# A nanobody against a Gemmataceae phosphoglycolate phosphatase

The binder covers a surface of Gemmataceae phosphoglycolate phosphatase built mostly from loops, where a hydrophobic, leucine-rich patch lies alongside a cluster of acidic side chains.

Target sequence: MPMSPVRAVFFDLGNTLVVSADRSWVPGAKAALADLRSRNLRLGVISNTGGRTREQLNPLLPADFDWAVFAPSLVILSGEVGYEKPSPEIFRRATDSSGVPAGECLFCTEDLIDTLVAQRVGMAAARVQPPPHADIGELVAALAAAGVLPQARPPEGTCPSGRA

Starting nanobody: QVQLQESGGGLVQAGGSLRLSCAASGSTFRINSMGWYRQAPGKQRELVAHSFRGGSTYYADSVKGRFTISRDNAKNTVYLQMNSLKPEDTAVYYCNAQVGRSSDFGPDYWGQGTQVTVSS

This is the structural model for those sequences.
Amino acid sequence: MPMSPVRAVFFDLGNTLVVSADRSWVPGAKAALADLRSRNLRLGVISNTGGRTREQLNPLLPADFDWAVFAPSLVILSGEVGYEKPSPEIFRRATDSSGVPAGECLFCTEDLIDTLVAQRVGMAAARVQPPPHADIGELVAALAAAGVLPQARPPEGTCPSGRA
Amino acid sequence: QVQLQESGGGLVQAGGSLRLSCAASGSTFRINSMGWYRQAPGKQRELVAHSFRGGSTYYADSVKGRFTISRDNAKNTVYLQMNSLKPEDTAVYYCNAQVGRSSDFGPDYWGQGTQVTVSS
């Protein structure tokens, strides 16, 4: 299925980046976020938070969780915006905040219904298996191999030739 | 769908101890975590301690080393052992349970609150 490389990638939190029951990272999630930051794209979150703001959510996240990994305007929490998945409005809020067309936004989650609704509002979507089988590194590798992600930036100190 | 009943609050002198209990009933199999918040007059409600289904715990810095959270999963009950109490610990303590879909940080359920008063 050919598509343009995405410019924004949104993650669900629970059982996608973090194990909801245990304040731990899903396997490969930290390394995958680091890989994605090396690419020309913005990272975000779309999460149902039971009325919580991001500050109120912190005690439920891994101790080394860092919101600064994500673009501030692309952290879309139901407790902050007043809409929740699977309502299409939360996905529209995310794509509107991204500053790019919905077709250049990707949503990654373990929840099938949420992927379908994201696609209905025009986003790309990718599904991971829920814990314990989830591996976000494998997901990112597959997306890169399929041409969904932009290329990683060259290491610092190597400059590509200029372009017009 | 989840009801929470707290007990164990009261008046205690500084340096003393109290043990709070919170029993959950209803759809308890959906609980992802249970814990305790507190609210002093004129202040925002703050998280004190939380126990997650996977066995990990969280403590606010102001209570570390003095408070211990524990669970009895057979009774769906969470306990907060509060030692070396200070007047600054005076607050209404609320039990909290978090439930939801497997991918959500779902809705909170709250107990009615129990008053803890620490006199100097």

Numbering is sequential along each chain, with no antibody scheme applied. The nanobody's CDR2 meets target residues A21 to R23, P59 and L60, while CDR3 reaches both the leucine patch and the target's acidic E110, D111 and D114. Each round changes the parent, meaning the best design so far. All structures and outcomes here are computed predictions, untested by experiment.

## Round 1: Y58I

With Y58I in place, the binder is predicted to underperform the parent. Y58, in CDR2, lies against target P59, and aromatic rings pack well on proline. Isoleucine is shorter and branched, so it may cover that ring less well, though the variant has no reliable pose to confirm this.

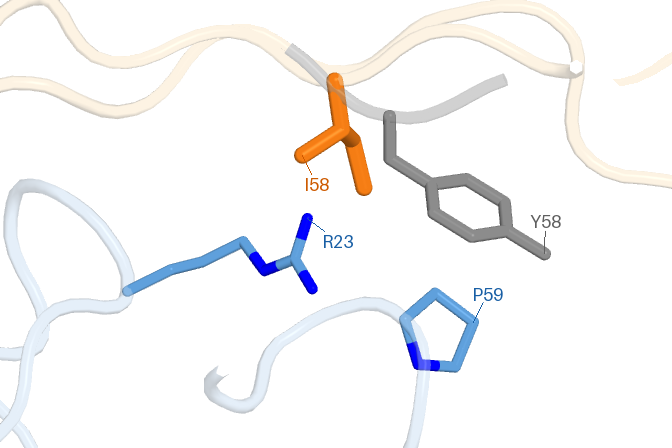
Y58I beside target R23 and P59, with the old side chain gray, the new one orange and target residues blue. The close-ups each come from a single predicted structure, whose polar contacts are dashed; a bond that most other predictions lack is treated as absent in the text.

## Round 2: F52R and S103E

The predicted consequence of F52R and S103E is greatly weakened binding. In the parent, F52 of CDR2 rests on target R23 and L60, and S103 of CDR3 on target E110. The variant cannot be placed confidently, but each change would bring like charges together, so repulsion is plausible at either site.

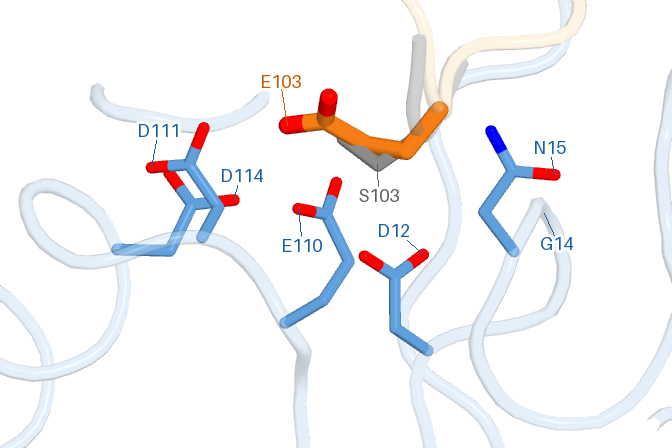
S103E near target D12, E110, D111 and D114.

## Round 3: F52I and Q98R

The F52I and Q98R variant is predicted to bind less strongly. Isoleucine gives up the flat ring that covers target R23 and L60. Q98, in CDR3, only grazes target R52 and L60, and arginine there could add positive charge beside R52. With the pose uncertain, both explanations are conjecture.

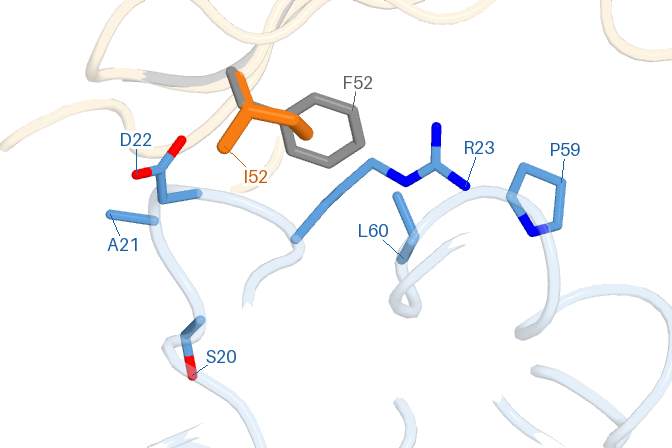
F52I, laid onto the parent's pose, near target R23, P59 and L60.

## Round 4: S103N and D108E

With S103N and D108E, modelled engagement with the target fades. Asparagine needs more room than serine against target E110. Glutamate keeps the charge of CDR3's D108 but lengthens the side chain, which could misalign its salt bridge to target R52. No dependable pose distinguishes these possibilities.

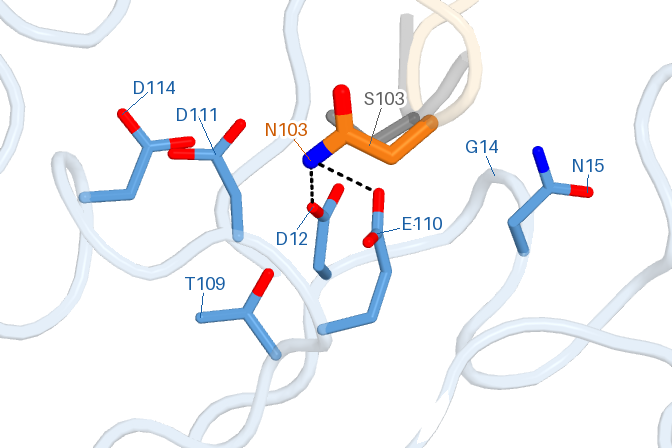
S103N near target D12, N15, E110 and D111.

## Round 5: S102D and F105E

If S102D and F105E are made, the binder is expected to bind far worse. In CDR3, S102 hydrogen-bonds to target E110 and, through backbone, to N15 and S20. F105 sits in a pocket of target L13, G14, V18, T49, L57, L60 and L61. The new pose is unresolved, but a carboxylate would be a poor fit either beside a glutamate or among leucines.

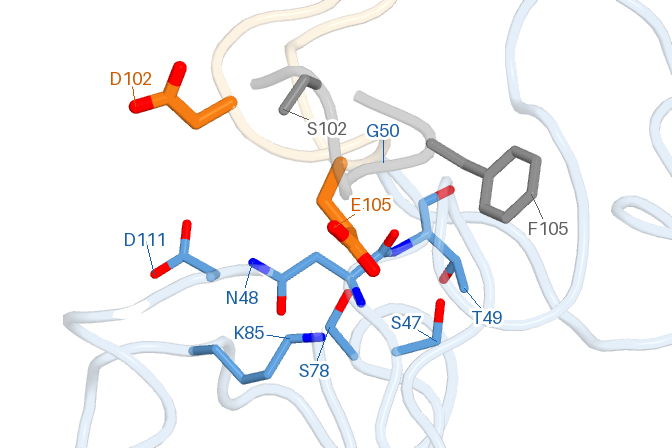
F105E and S102D, laid onto the parent's pose, with target N48, T49, G50 and D111.

## Round 6: Y58K and S102G

Carrying Y58K and S102G, the binder falls behind the parent in the prediction. Lysine replaces the ring on target P59 with a flexible, positive chain near target R23. Glycine removes the hydroxyl that bonds to target E110. The variant's placement is uncertain, and neither change can be blamed separately.

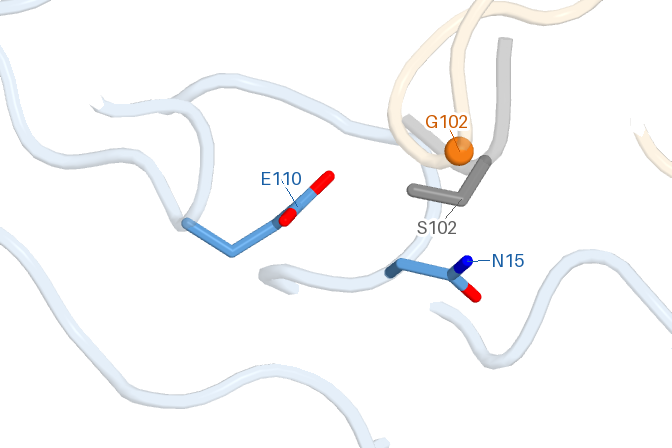
S102G beside target N15 and E110.

## Round 7: R101Y and D108Y

R101Y and D108Y result in weaker computed binding. R101, in CDR3, forms salt bridges with target D111 and D114, though it also sits near the like charge of target K85. D108 pairs with target R52. No trustworthy pose emerges, but neutral tyrosines could not preserve these ion pairs.

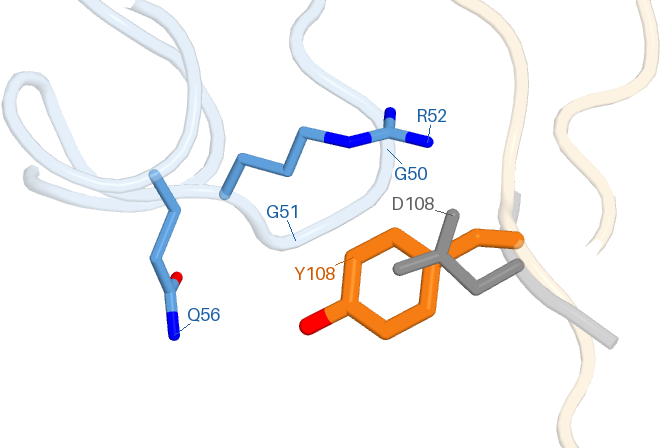
D108Y near target G50, R52 and Q56.

## Round 8: G54S and Y58F

The G54S and Y58F variant probably binds less strongly, as modelled. G54 makes a backbone-to-backbone hydrogen bond with target A21, and a side chain might strain this part of CDR2. Phenylalanine keeps a ring for target P59 and loses only the hydroxyl. The old contacts offer no clear explanation, and the new ones are uncertain.

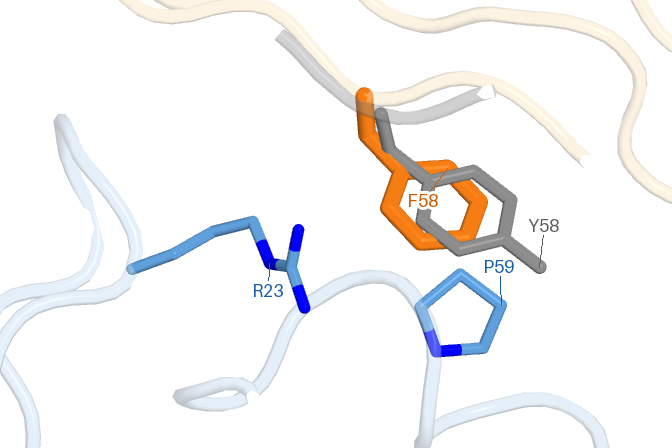
Y58F beside target R23 and P59.

## Round 9: R101K and G106N

Predicted engagement drops sharply with R101K and G106N. Lysine keeps the charge facing target D111 and D114 but lacks arginine's broad hydrogen-bonding head. G106, in CDR3, only brushes target T49, G50 and R52, yet asparagine could crowd that spot or bend the loop next to F105. There is no firm pose to settle it.

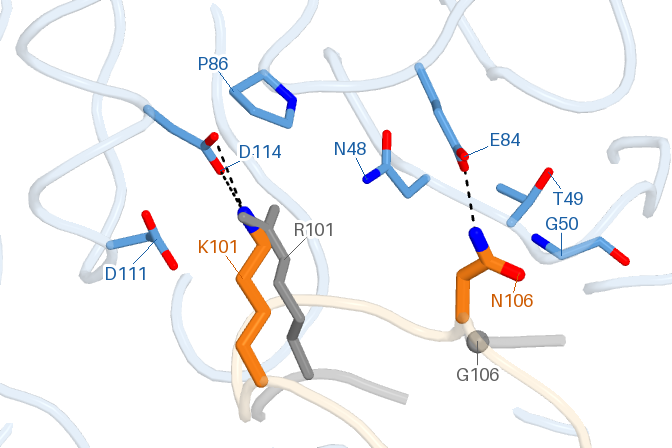
R101K and G106N with target T49, G50, D111 and D114.

## Round 10: Y58L and S103L

Making Y58L and S103L should, by prediction, leave the binder far worse. One leucine replaces the ring on target P59, and the other puts a bulky nonpolar group where serine meets target E110. The complex is poorly defined, but leucine seems ill suited to that acidic neighbourhood.

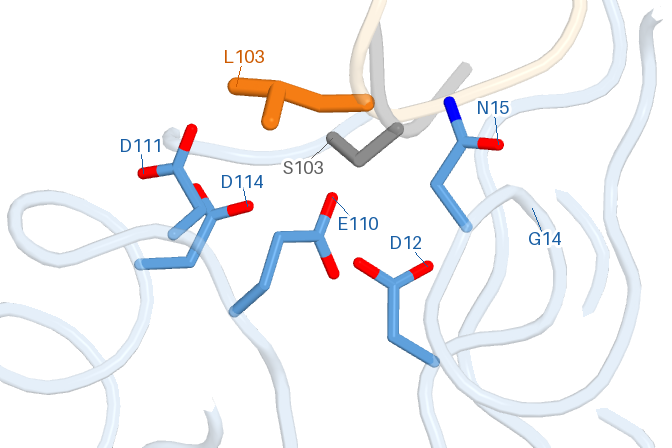
S103L near target D12, E110, D111 and D114.

## Round 11: R101S and F105R

With R101S and F105R, the binder is predicted to roughly match the parent. S101 has no salt bridges and only skims target N15 and E110. R105 leaves the leucine pocket to lie on target N48 and pair with target D114. Binder Y37 gains a hydrogen bond to target R52, while binder S102, S103 and D104 lose contacts with target N15, E110 and N48, respectively. This looks like a different way of binding, with no net gain, so the starting design remains the parent.

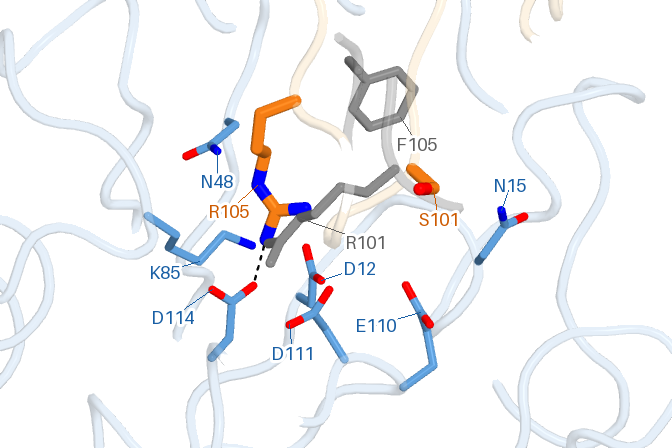
F105R and R101S near target N48, E110 and D114, with the old binder laid onto the new pose.

## Round 12: Y58N and F105W

The computed consequence of Y58N and F105W is greatly strengthened binding, and both are carried forward. W105 keeps all of phenylalanine's pocket contacts and its backbone hydrogen bonds to target N48 and G50, and also reaches target S20. The larger indole plausibly fills the pocket better.

N58 trades packing on target P59 for a hydrogen bond to its backbone, and both packs against and bonds to target R23. Binder S102 and D104 gain hydrogen bonds to target D111 and the N48 backbone, respectively. This round cannot divide the credit between the two changes.

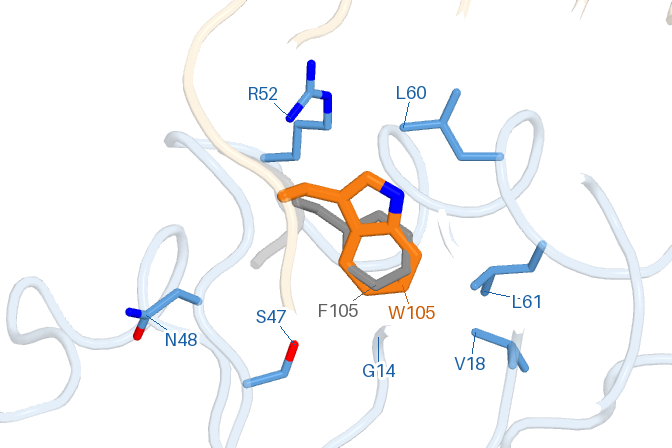
F105W among target G14, V18, N48, L60 and L61.

## Round 13: R101L and W105L

The R101L and W105L variant is expected to bind much less strongly. In this parent, R101 pairs with target E84 and bonds to the target K85 backbone, which a leucine side chain cannot do. L105 is still hydrophobic but probably underfills the pocket, although the pose is too uncertain to tell.

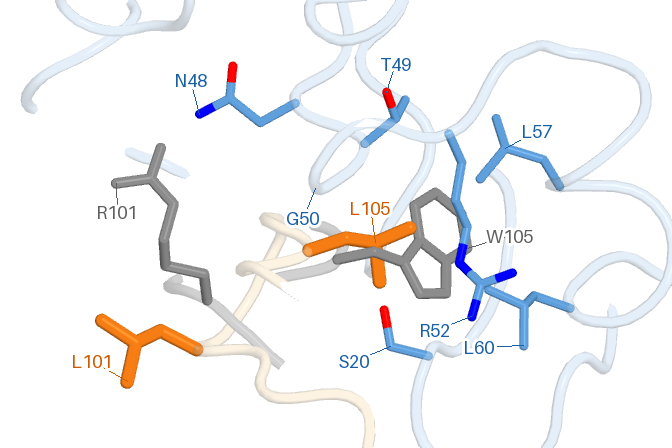
W105L and R101L with target S20, T49, L57 and L60.

## Round 14: R53S and N58L

With R53S and N58L, predicted engagement falls steeply. S53, in CDR2, keeps the backbone hydrogen bond to target A21, so the contacts reveal no cost there. L58 packs on target P59 but gives up asparagine's hydrogen bonds and its contact with target R23. Framework residue L47 of the binder also comes off P59. These losses may weaken this edge of the interface.

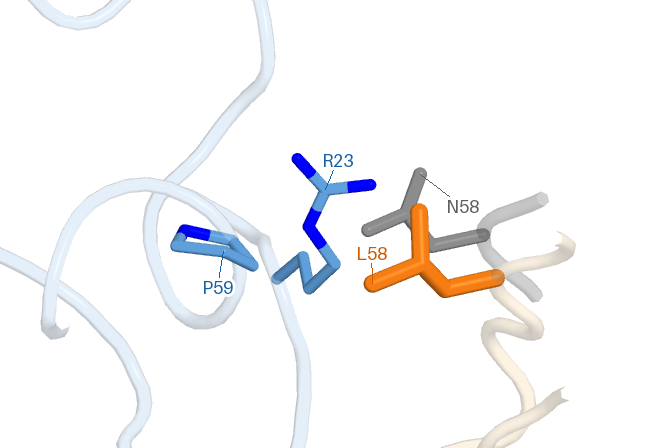
N58L beside target R23 and P59.

## Round 15: S102G and G106A

If S102G and G106A are made, the binder is predicted to bind better, and this becomes the parent. G102 exchanges serine's hydrogen bond to target D111 for a backbone bond to target N15. A106 keeps the backbone bond to target R52. Binder P107 now packs on target G50, while binder D104 loses its bond to the target N48 backbone.

Freeing one end of this loop segment and stiffening the other may seat it better. S102G was also part of the weaker variant in round 6, so its value may depend on the accompanying changes.

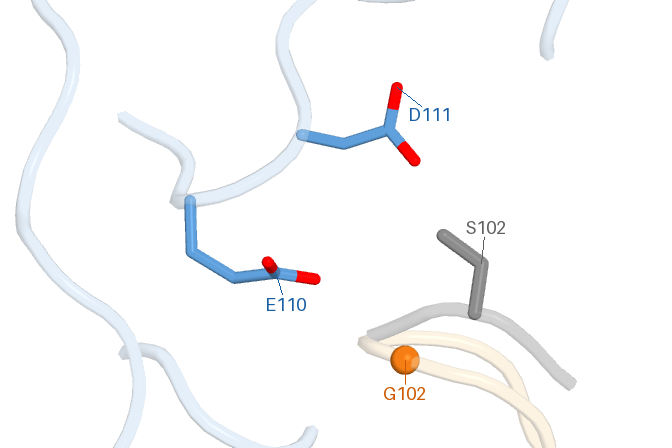
S102G beside target E110 and D111.

## Round 16: N58I and G102Y

With N58I and G102Y, the binder falls far short of the parent in the prediction. Isoleucine replaces an amide that rests on target R23, and tyrosine adds a large ring where glycine's backbone bonds to target N15. Crowding at 102 is plausible, but the pose is unreliable, and isoleucine at 58 already fared poorly alone.

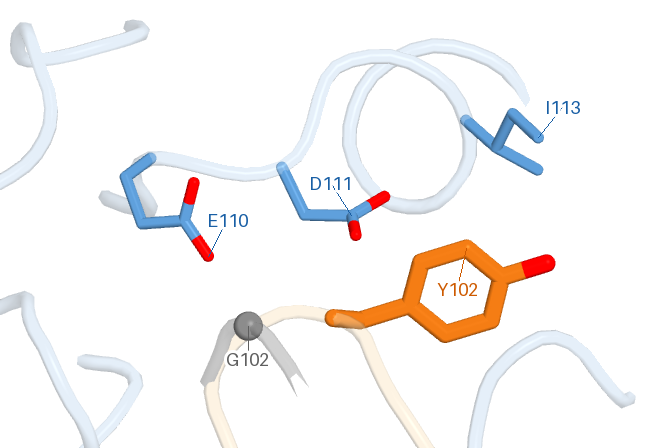
G102Y near target E110, D111 and I113.

## Round 17: N58Y

The modelled consequence of N58Y is strengthened binding, and the change is kept. In this parent, N58 only packs on target R23, whereas the restored tyrosine covers both R23 and P59, probably thanks to its broad ring. Since tyrosine beats asparagine here, the gain in round 12 more likely came from F105W.

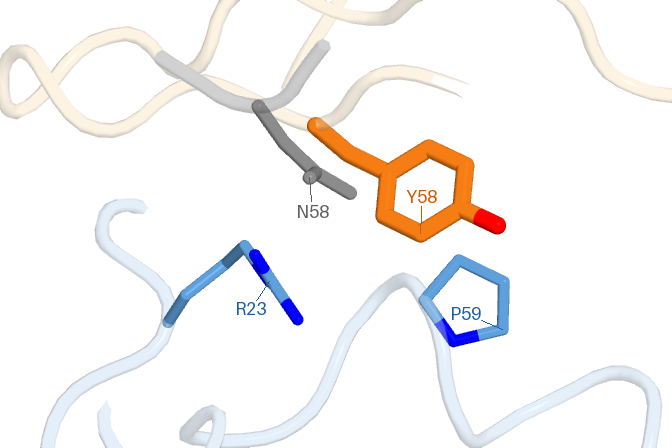
N58Y beside target R23 and P59.

## What this target wants

The best design comes from round 17. It differs from the start by S102G, F105W and G106A, and is predicted to bind far better, with a confidently modelled interface.

Final nanobody: QVQLQESGGGLVQAGGSLRLSCAASGSTFRINSMGWYRQAPGKQRELVAHSFRGGSTYYADSVKGRFTISRDNAKNTVYLQMNSLKPEDTAVYYCNAQVGRGSDWAPDYWGQGTQVTVSS

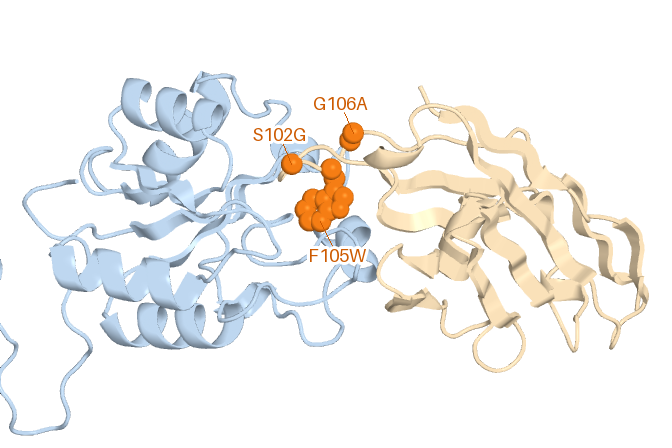
The final complex, with the target pale blue, the binder pale orange and side chains that differ from the start as orange spheres.

The predictions favor a large aromatic at binder position 105, with tryptophan filling the target's leucine pocket and its backbone bonded to target N48 and G50. Around it they favor small residues: glycine at 102, alanine at 106 and serine at 103, which bonds to target D12 and E110. Binder D104 and D108 supply negative charges for target K85 and R52. R101 is retained, but its partners shift and it is not among the final contacts.

In CDR2, the predictions favor tyrosine at 58 over target R23 and P59, and phenylalanine at 52 against target A21 to R23 and L60. Binder residues 53 to 57 fasten this edge to target A21 to R23, largely through backbone hydrogen bonds.

They disfavor aliphatic replacements for these rings, bulky or acidic side chains at 102 and 103, and replacing D108. Only position 58 was changed alone, so the other preferences are inferences from paired changes.